The target was the addiction module toxin RelE from Pseudomonadota.

Target sequence: MADDRLNADADENVSRAFKTAVFARSARKARIRDSELCEALREVMAGQADDLGGGVFKKRLNKNMHRSMILAKGGRYWIYEYLFAKKDRDNIDDDELRDFKLLAKGYASLAKEQIDKLVSDKDLLEICDGDKA

Starting nanobody: QVQLQESGGGLVQPGGSLRLSCAASGSIDSFYYVGWYRQTPGNQRELVATIFFSNDIYYADSLKGRFTISRENAENTVYLQMNSLKPEDTAIYYCKYFAQDRGPRLKKYWGQGTQVTVSS

The predicted pose of the binder on its target:
Amino acid sequence: MADDRLNADADENVSRAFKTAVFARSARKARIRDSELCEALREVMAGQADDLGGGVFKKRLNKNMHRSMILAKGGRYWIYEYLFAKKDRDNIDDDELRDFKLLAKGYASLAKEQIDKLVSDKDLLEICDGDKA
Amino acid sequence: QVQLQESGGGLVQPGGSLRLSCAASGSIDSFYYVGWYRQTPGNQRELVATIFFSNDIYYADSLKGRFTISRENAENTVYLQMNSLKPEDTAIYYCKYFAQDRGPRLKKYWGQGTQVTVSS
């Protein structure tokens, strides 16, 4: 019984991962499952991604269509922001990169209660929390 | 097509106040952030204040305490309340939305700008 209190508090130190509602719509249309996003995130965390600075990462999803994903890391939060295919554009531009860096900065300032409210309101969808890694 | 219209600029004495408005025509159902930028001659636009889709707010450090950003969801309008204005606040002020529409493209919507002049 006392042991459960230590496990509950450990959540404050664990990285959490999310999709924006916008990203979730794009991923659904592209038939990209959360399991694929969680695998890709583990690769990003291991350094297998383009580090664009300011907490912004580009990860190529090399399944079928040469798709790329933009992730923002703010503190311990990882957010999938934007999905694009090479057929639509080669890369984000410098202005868009600055915008995503601003978003990453914003995520770094969020308290746990603020992020939990975004999940409750469905502005963010939490992923990878059920992975029994 | 979304268009942004800034208003509320003008000439004001040092120590005065202005309230800028940014009204969006059209629907912006999903956005990453909306904010205010300003630009002086010969310089790049600089960020003044941002309100994120999370309702979290960021202010540029040099402006903290004098400016307040707010958003009226029902009207698709963002405000910048500017108090204790100084001559160095003279600039063109621009409203920006960063968003993604229903397609695969990121959208950056900019207003035409509103002039703020602080002079005695």
């Amino acid at each position: 019984m006392a042991d459960d209190r230590l496990n509950a508090d450990a959540d404050e130190n664990v990285s959490r991962a999310f999709k924006t509602a916008v990203f979730a719509r794009s991923a659904r249309k592209a038939r990209i499952r959360d399991s694929e996003l969680c695998e890709a995130l583990r690769e990003v965390m291991a350094g297998q991604a383009d580090d664009l600075g300011g907490g912004v990462f580009k990860k190529r999803l090399n399944k079928n269509m040469h798709r790329s994903m933009i992730l923002a890391k703010g503190g311990r939060y990882w957010i999938y922001e934007y999905l694009f295919a090479k057929k639509d554009r080669d890369n984000i531009d410098d202005d868009e990169l600055r915008d995503f860096k601003l978003l990453a900065k914003g995520y770094a300032s969020l308290a746990k209660e603020q992020i939990d409210k975004l999940v409750s309101d469905k502005d963010l969808l939490e992923i990878c929390d059920g992975d029994k890694a | 097509q979304v268009q942004l219209q800034e208003s509320g600029g003008g000439l004001v004495q040092p120590g005065g106040s202005l309230r800028l408005s940014c009204a969006a025509s059209g629907s912006i159902d999903s956005f990453y952030y909306v904010g205010w930028y300003r630009q002086t001659p010969g310089n790049q636009r600089e960020l003044v204040a941002t309100i994120f889709f999370s309702n979290d707010i960021y202010y540029a450090d040099s402006l903290k305490g004098r400016f307040t950003i707010s958003r009226e969801n029902a009207e698709n309008t963002v405000y910048l309340q500017m108090n204790s204005l100084k001559p160095e606040d003279t600039a063109i002020y621009y409203c920006k939305y960063f968003a993604q529409d229903r397609g695969p493209r990121l959208k950056k919507y900019w207003g035409q700008g509103t002039q703020v002049t602080v002079s005695s």

All structures and binding outcomes here were predicted by computer, not measured.

The first step was D56S+Y58K+F98V+Q100R. Binder D56 and Y58 had hydrogen-bonded to target S109 and K105, respectively. Binder F98 had rested on target D99, F100 and L103, and binder Q100 on target V22 and Y82. The combination was a predicted loss for binding. The nanobody shifted, both hydrogen bonds disappeared and its V98 found no lasting partner. A salt bridge from R100 to target D123 apparently could not compensate.

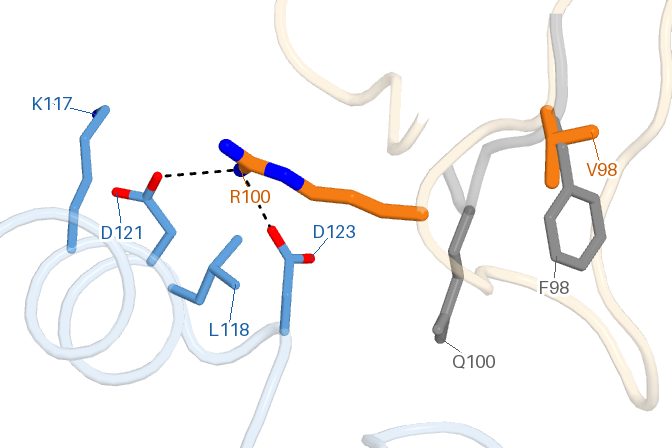
Q100R and F98V near target K117, L118, D121 and D123, with the old binder overlaid on the new pose (old side chains gray, new orange, target blue). These views use one predicted model apiece and draw its polar contacts as dashes; some don't hold up in repeat predictions, and the text doesn't count them.

Next came Y32F+F53H+F98L+R105K. Binder Y32 had hydrogen-bonded to the target's E81 backbone, F53 had lain against target Y107, D123 and L124, and R105 had grazed target Y82. With these swaps, predicted affinity fell. No reliable pose emerged, so contacts could not explain the decline.

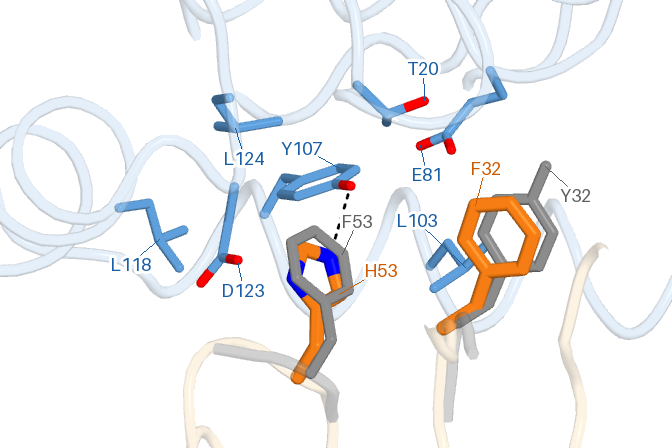
Y32F and F53H with target residues including E81, L103, Y107 and L124.

F98G alone removed the binder ring that covered target D99, F100 and L103. It rendered the nanobody far less potent at binding in the prediction. The pose was uncertain, but glycine has no side chain and probably left this largely nonpolar patch unfilled.

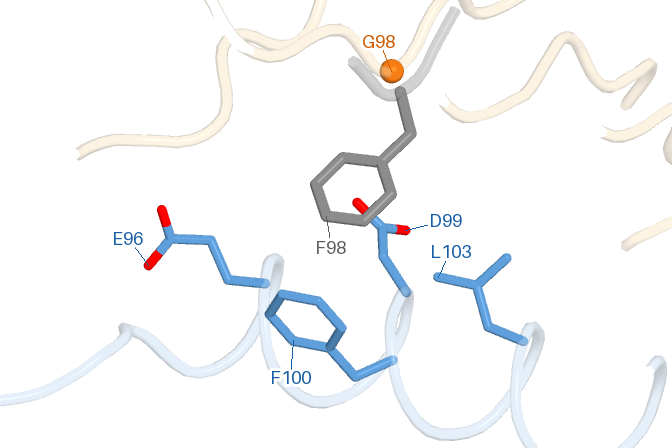
F98G beside target E96, D99, F100 and L103.

Y33F, still on the starting nanobody, took the hydroxyl from a tyrosine that hydrogen-bonded to target D99 and leaned on D99 and L102. For this variant, the modelled interface bound far better, and it became the working design. F33 gave up the hydrogen bond, kept both neighbours and reached target L103. Burying a hydroxyl means stripping away its water, a cost that bond may not have repaid.

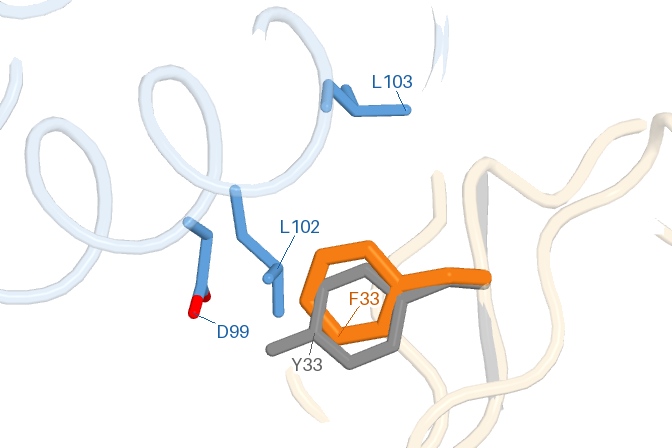
Y33F beside target D99, L102 and L103.

F52R+K96L replaced a binder ring lying on target L102, L103 and G106, and a lysine salt-bridged to target D99. The pair seemed to leave predicted affinity far lower. The nanobody could not be placed reliably. Adding charge over the leucines or removing the salt bridge could each have been responsible.

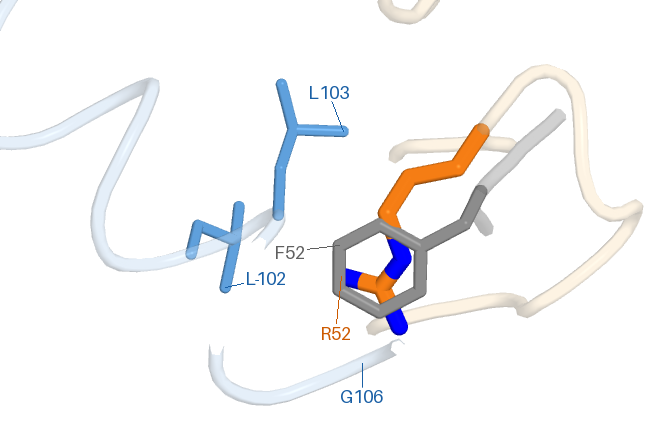
F52R with target L102, L103 and G106.

In S54A+K108S, the old serine had touched target L118, while the lysine had paired with target D93 and rested on E96. This step was a predicted gain for binding, and both swaps were carried forward. A54 contacted target L110 as well as L118, whereas S108 only brushed target D99. A methyl group plausibly suited the leucines better than a polar side chain, though neither swap was tested alone.

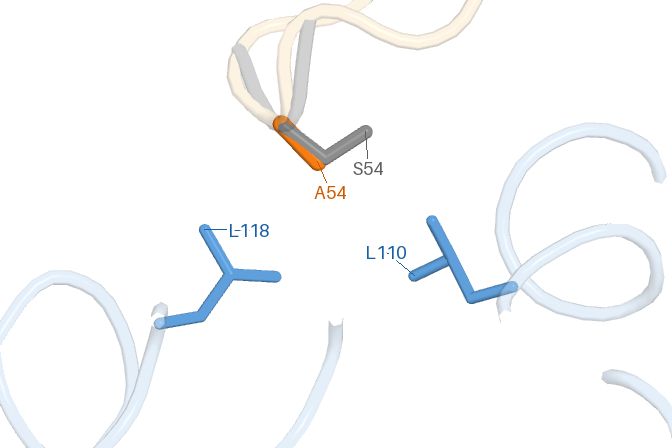
S54A beside target L110 and L118.

Y32N+F53S+Q100F+P104D altered all three binding loops. Binder Y32 and F53 had covered target residues including F100, L103 and Y107. Binder Q100 had hydrogen-bonded to target S26, and the P104 backbone to target Y82. With this set, computed affinity fell sharply. The pose moved, and none of the new residues held a stable contact. Trading two rings for small polar groups probably removed much of the nonpolar fit.

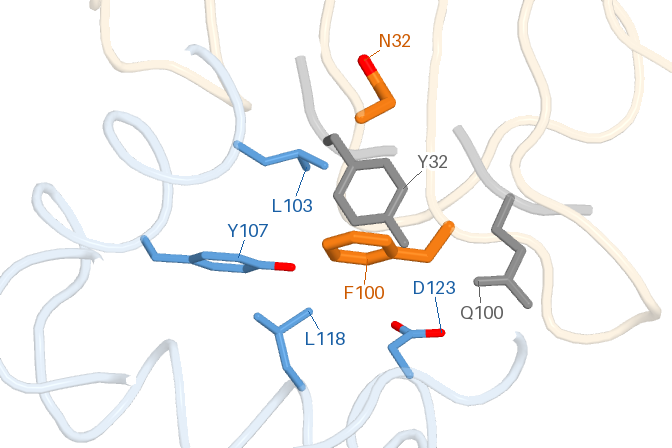
Q100F and Y32N with target L103, Y107, L118 and D123, the old binder overlaid on the new pose.

L106P changed a CDR3 leucine nestled against target Y82, E96 and F100. It made the binder less potent at binding in the model. P106 merely skimmed target V22, and binder Y32 lost its bond to the target's E81 backbone. Proline, short and conformationally restricted, probably could not fill the leucine's place.

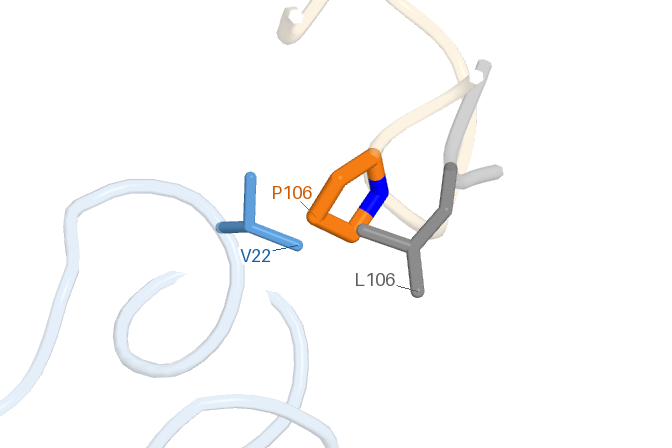
L106P near target V22, the old binder overlaid on the new pose.

D56N removed the charge from a CDR2 residue that hydrogen-bonded to target S109 and touched L110. The variant was predicted to bind about the same, and the working design kept D56. N56 preserved both contacts and added a hydrogen bond to the target's G106 backbone, suggesting that the charge was dispensable.

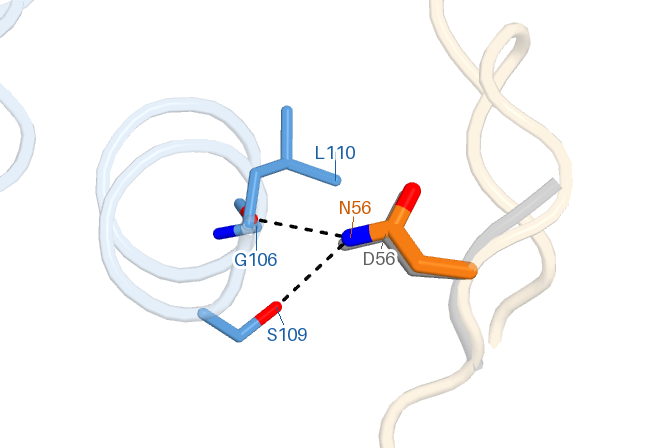
D56N with target G106, S109 and L110.

S30G+F52L+F98S+R102G followed. Binder F52 and F98 had lain along the target helix spanning D99 to G106, while binder S30 had grazed target V22 and R25, and binder R102 had lacked a regular partner. The swaps appeared to leave modelled affinity much lower. In a shifted pose, L52 no longer reached target L102, and S98 scarcely met target D99. Lost aromatic packing was a likely cause, consistent with F98G.

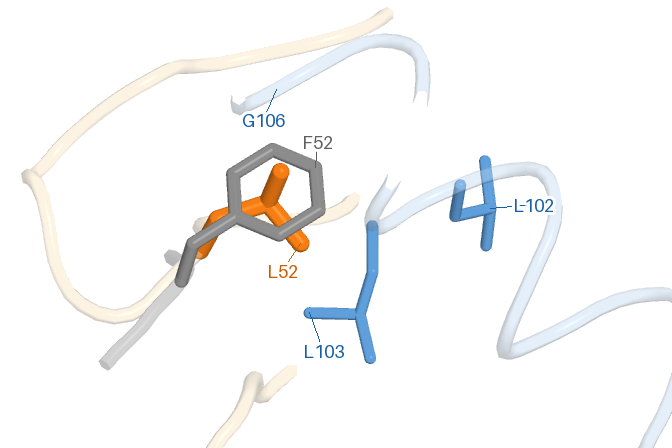
F52L beside target L102, L103 and G106.

Y32R+Y58N replaced two binder tyrosines, the first against target E81, F100 and L103, the second against target K105. The pair was a large predicted loss for binding. R32 kept the backbone hydrogen bond and formed a salt bridge with target E81, but lost target F100, and N58 made no lasting contact. The new charge pair apparently could not replace the packing of two rings.

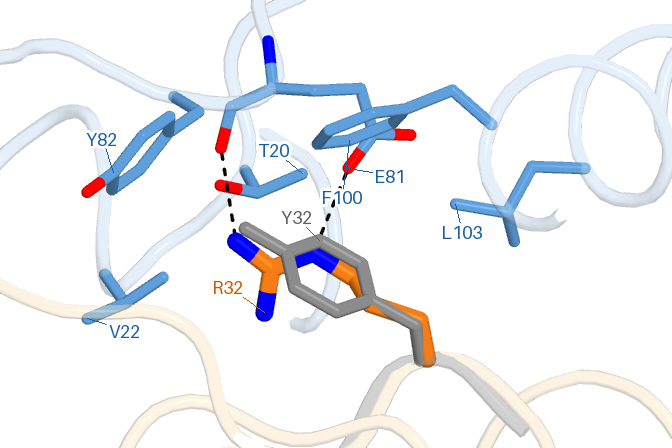
Y32R among target residues including E81, Y82, F100 and L103.

L106Q put a polar side chain where leucine met target Y82, E96 and F100. Predicted affinity stayed roughly where it was, and the swap was not kept. Q106 touched target V22 and F100 and hydrogen-bonded to the side chain and backbone of target E81. Binder Y32 lost its own bond there, as with L106P, but glutamine's contacts may have made up the difference.

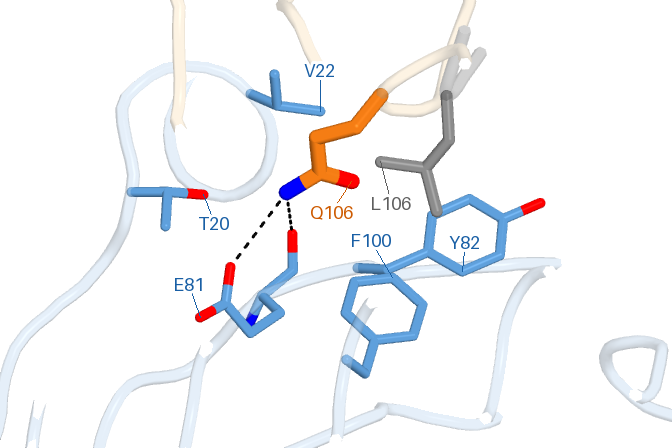
L106Q with target V22, E81, Y82 and F100, the old binder overlaid on the new pose.

D56I placed a branched hydrocarbon where aspartate bonded to target S109 and touched L110. It rendered the binder far less potent in predicted binding. I56 still met target L110, but the hydrogen bond was gone and binder A54 lost contact with that leucine. Set beside D56N, this suggested that the position needed a polar group able to reach target S109.

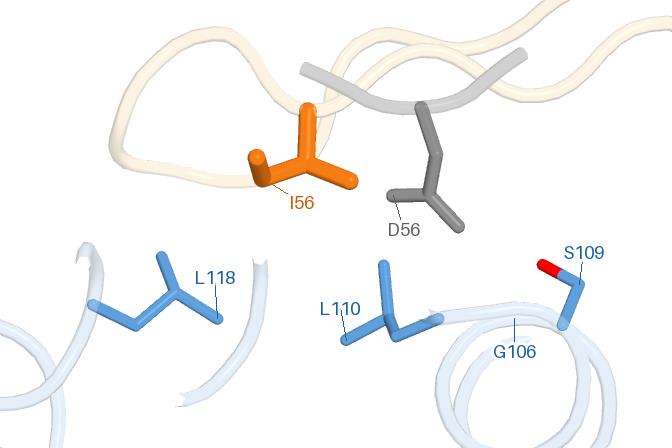
D56I with target G106, S109, L110 and L118.

D56N+Y58D+P104G+R105N combined the earlier amide swap with three others. Binder Y58 had rested on target K105, P104 had contacted target Y82 and D88, and R105 had brushed target Y82. The computed interface bound better, and all four swaps entered the working design. N56 again bonded to target G106 and S109, and D58 formed a salt bridge with target K105, while binder G104 and N105 made little or no contact. The charge pair was a plausible contributor, but was never isolated.

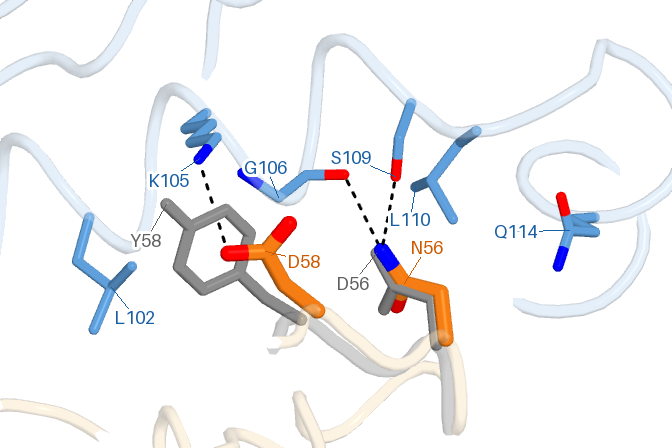
D56N and Y58D with target residues including K105, G106, S109 and L110.

N56S+F98L shortened the binder asparagine bonded to target G106 and S109 and replaced the ring on target D99 and F100. It seemed to leave expected affinity far lower. S56 lost both hydrogen bonds, and L98 lost target F100. Each swap kept the general chemistry but probably lacked the reach.

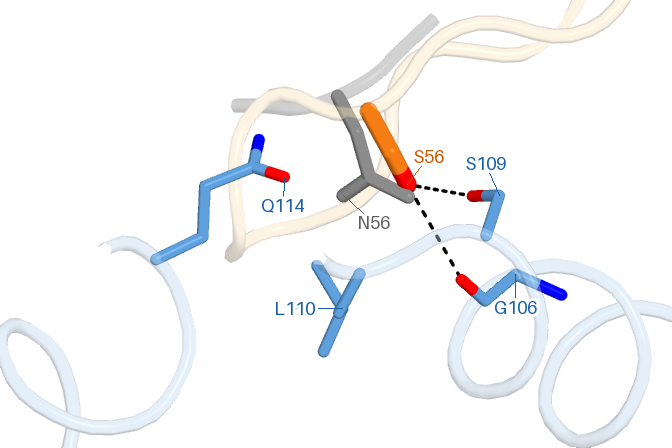
N56S near target G106, S109, L110 and Q114.

F33Y+A54G+N56L+L106F changed binder residues that touched, respectively, target D99 and L102, L110 and L118, the S109 region, and the Y82 and F100 patch. The set was a large predicted loss for binding. Y33 regained its bond to target D99, the G54 backbone bonded to target Q114, and F106 lay on target E81, Y82 and F100. However, binder G54 lost the leucine contacts and L56 the hydrogen bonds. Earlier single swaps made positions 33 and 56 likely contributors.

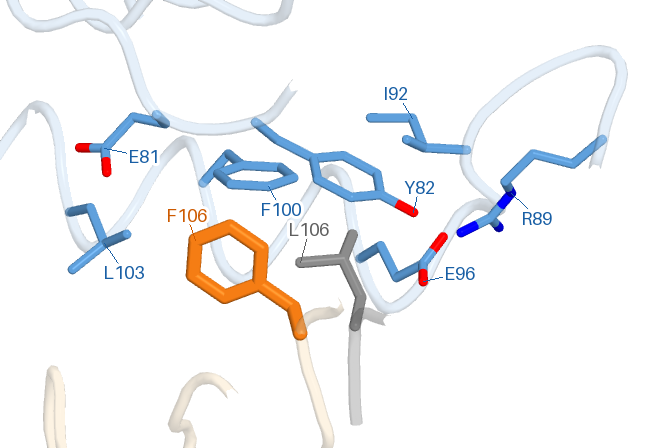
L106F among target residues including E81, Y82, E96 and F100.

S30N enlarged a CDR1 residue that only grazed target V22 and R25. Modelled affinity stayed about level, and the working design kept serine. N30 settled against target V22, a contact perhaps too peripheral to matter.

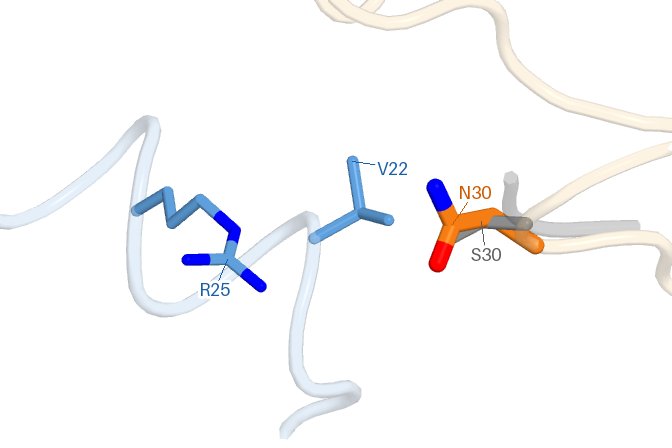
S30N beside target V22 and R25.

The best design overall carried Y33F+S54A+D56N+Y58D+P104G+R105N+K108S. It had a confidently modelled interface and was predicted to bind far better than the start.

Final sequence: QVQLQESGGGLVQPGGSLRLSCAASGSIDSFYFVGWYRQTPGNQRELVATIFFANNIDYADSLKGRFTISRENAENTVYLQMNSLKPEDTAIYYCKYFAQDRGGNLKSYWGQGTQVTVSS

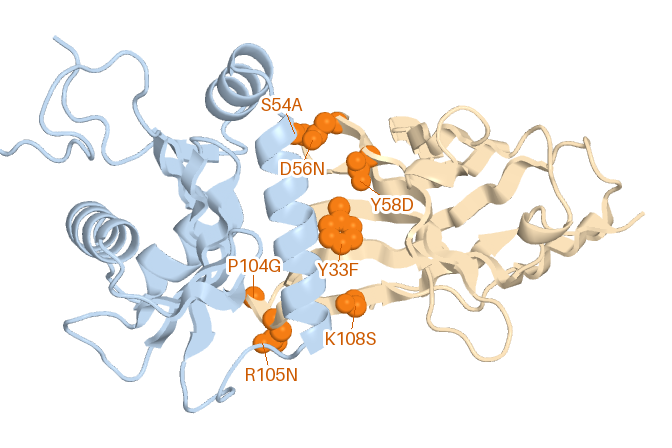
The final complex, with the target pale blue, the binder pale orange and side chains that differ from the start as orange spheres.

The predictions favored aromatic binder residues Y32, F33, F52, F53 and F98 along the target helix from D99 to Y107. Single swaps gave the clearest support to F98 and to phenylalanine over tyrosine at 33. Position 56 did best with aspartate or asparagine bonding to target S109, and position 106 accepted leucine or glutamine against target F100. With evidence only from combined swaps, the predictions also favored alanine at 54 beside target L110 and L118, aspartate at 58 facing target K105, and lysine at 96 facing target D99. They disfavored proline at 106, a hydrocarbon at 56, and designs that traded the central rings for small or charged side chains, even when a new salt bridge formed.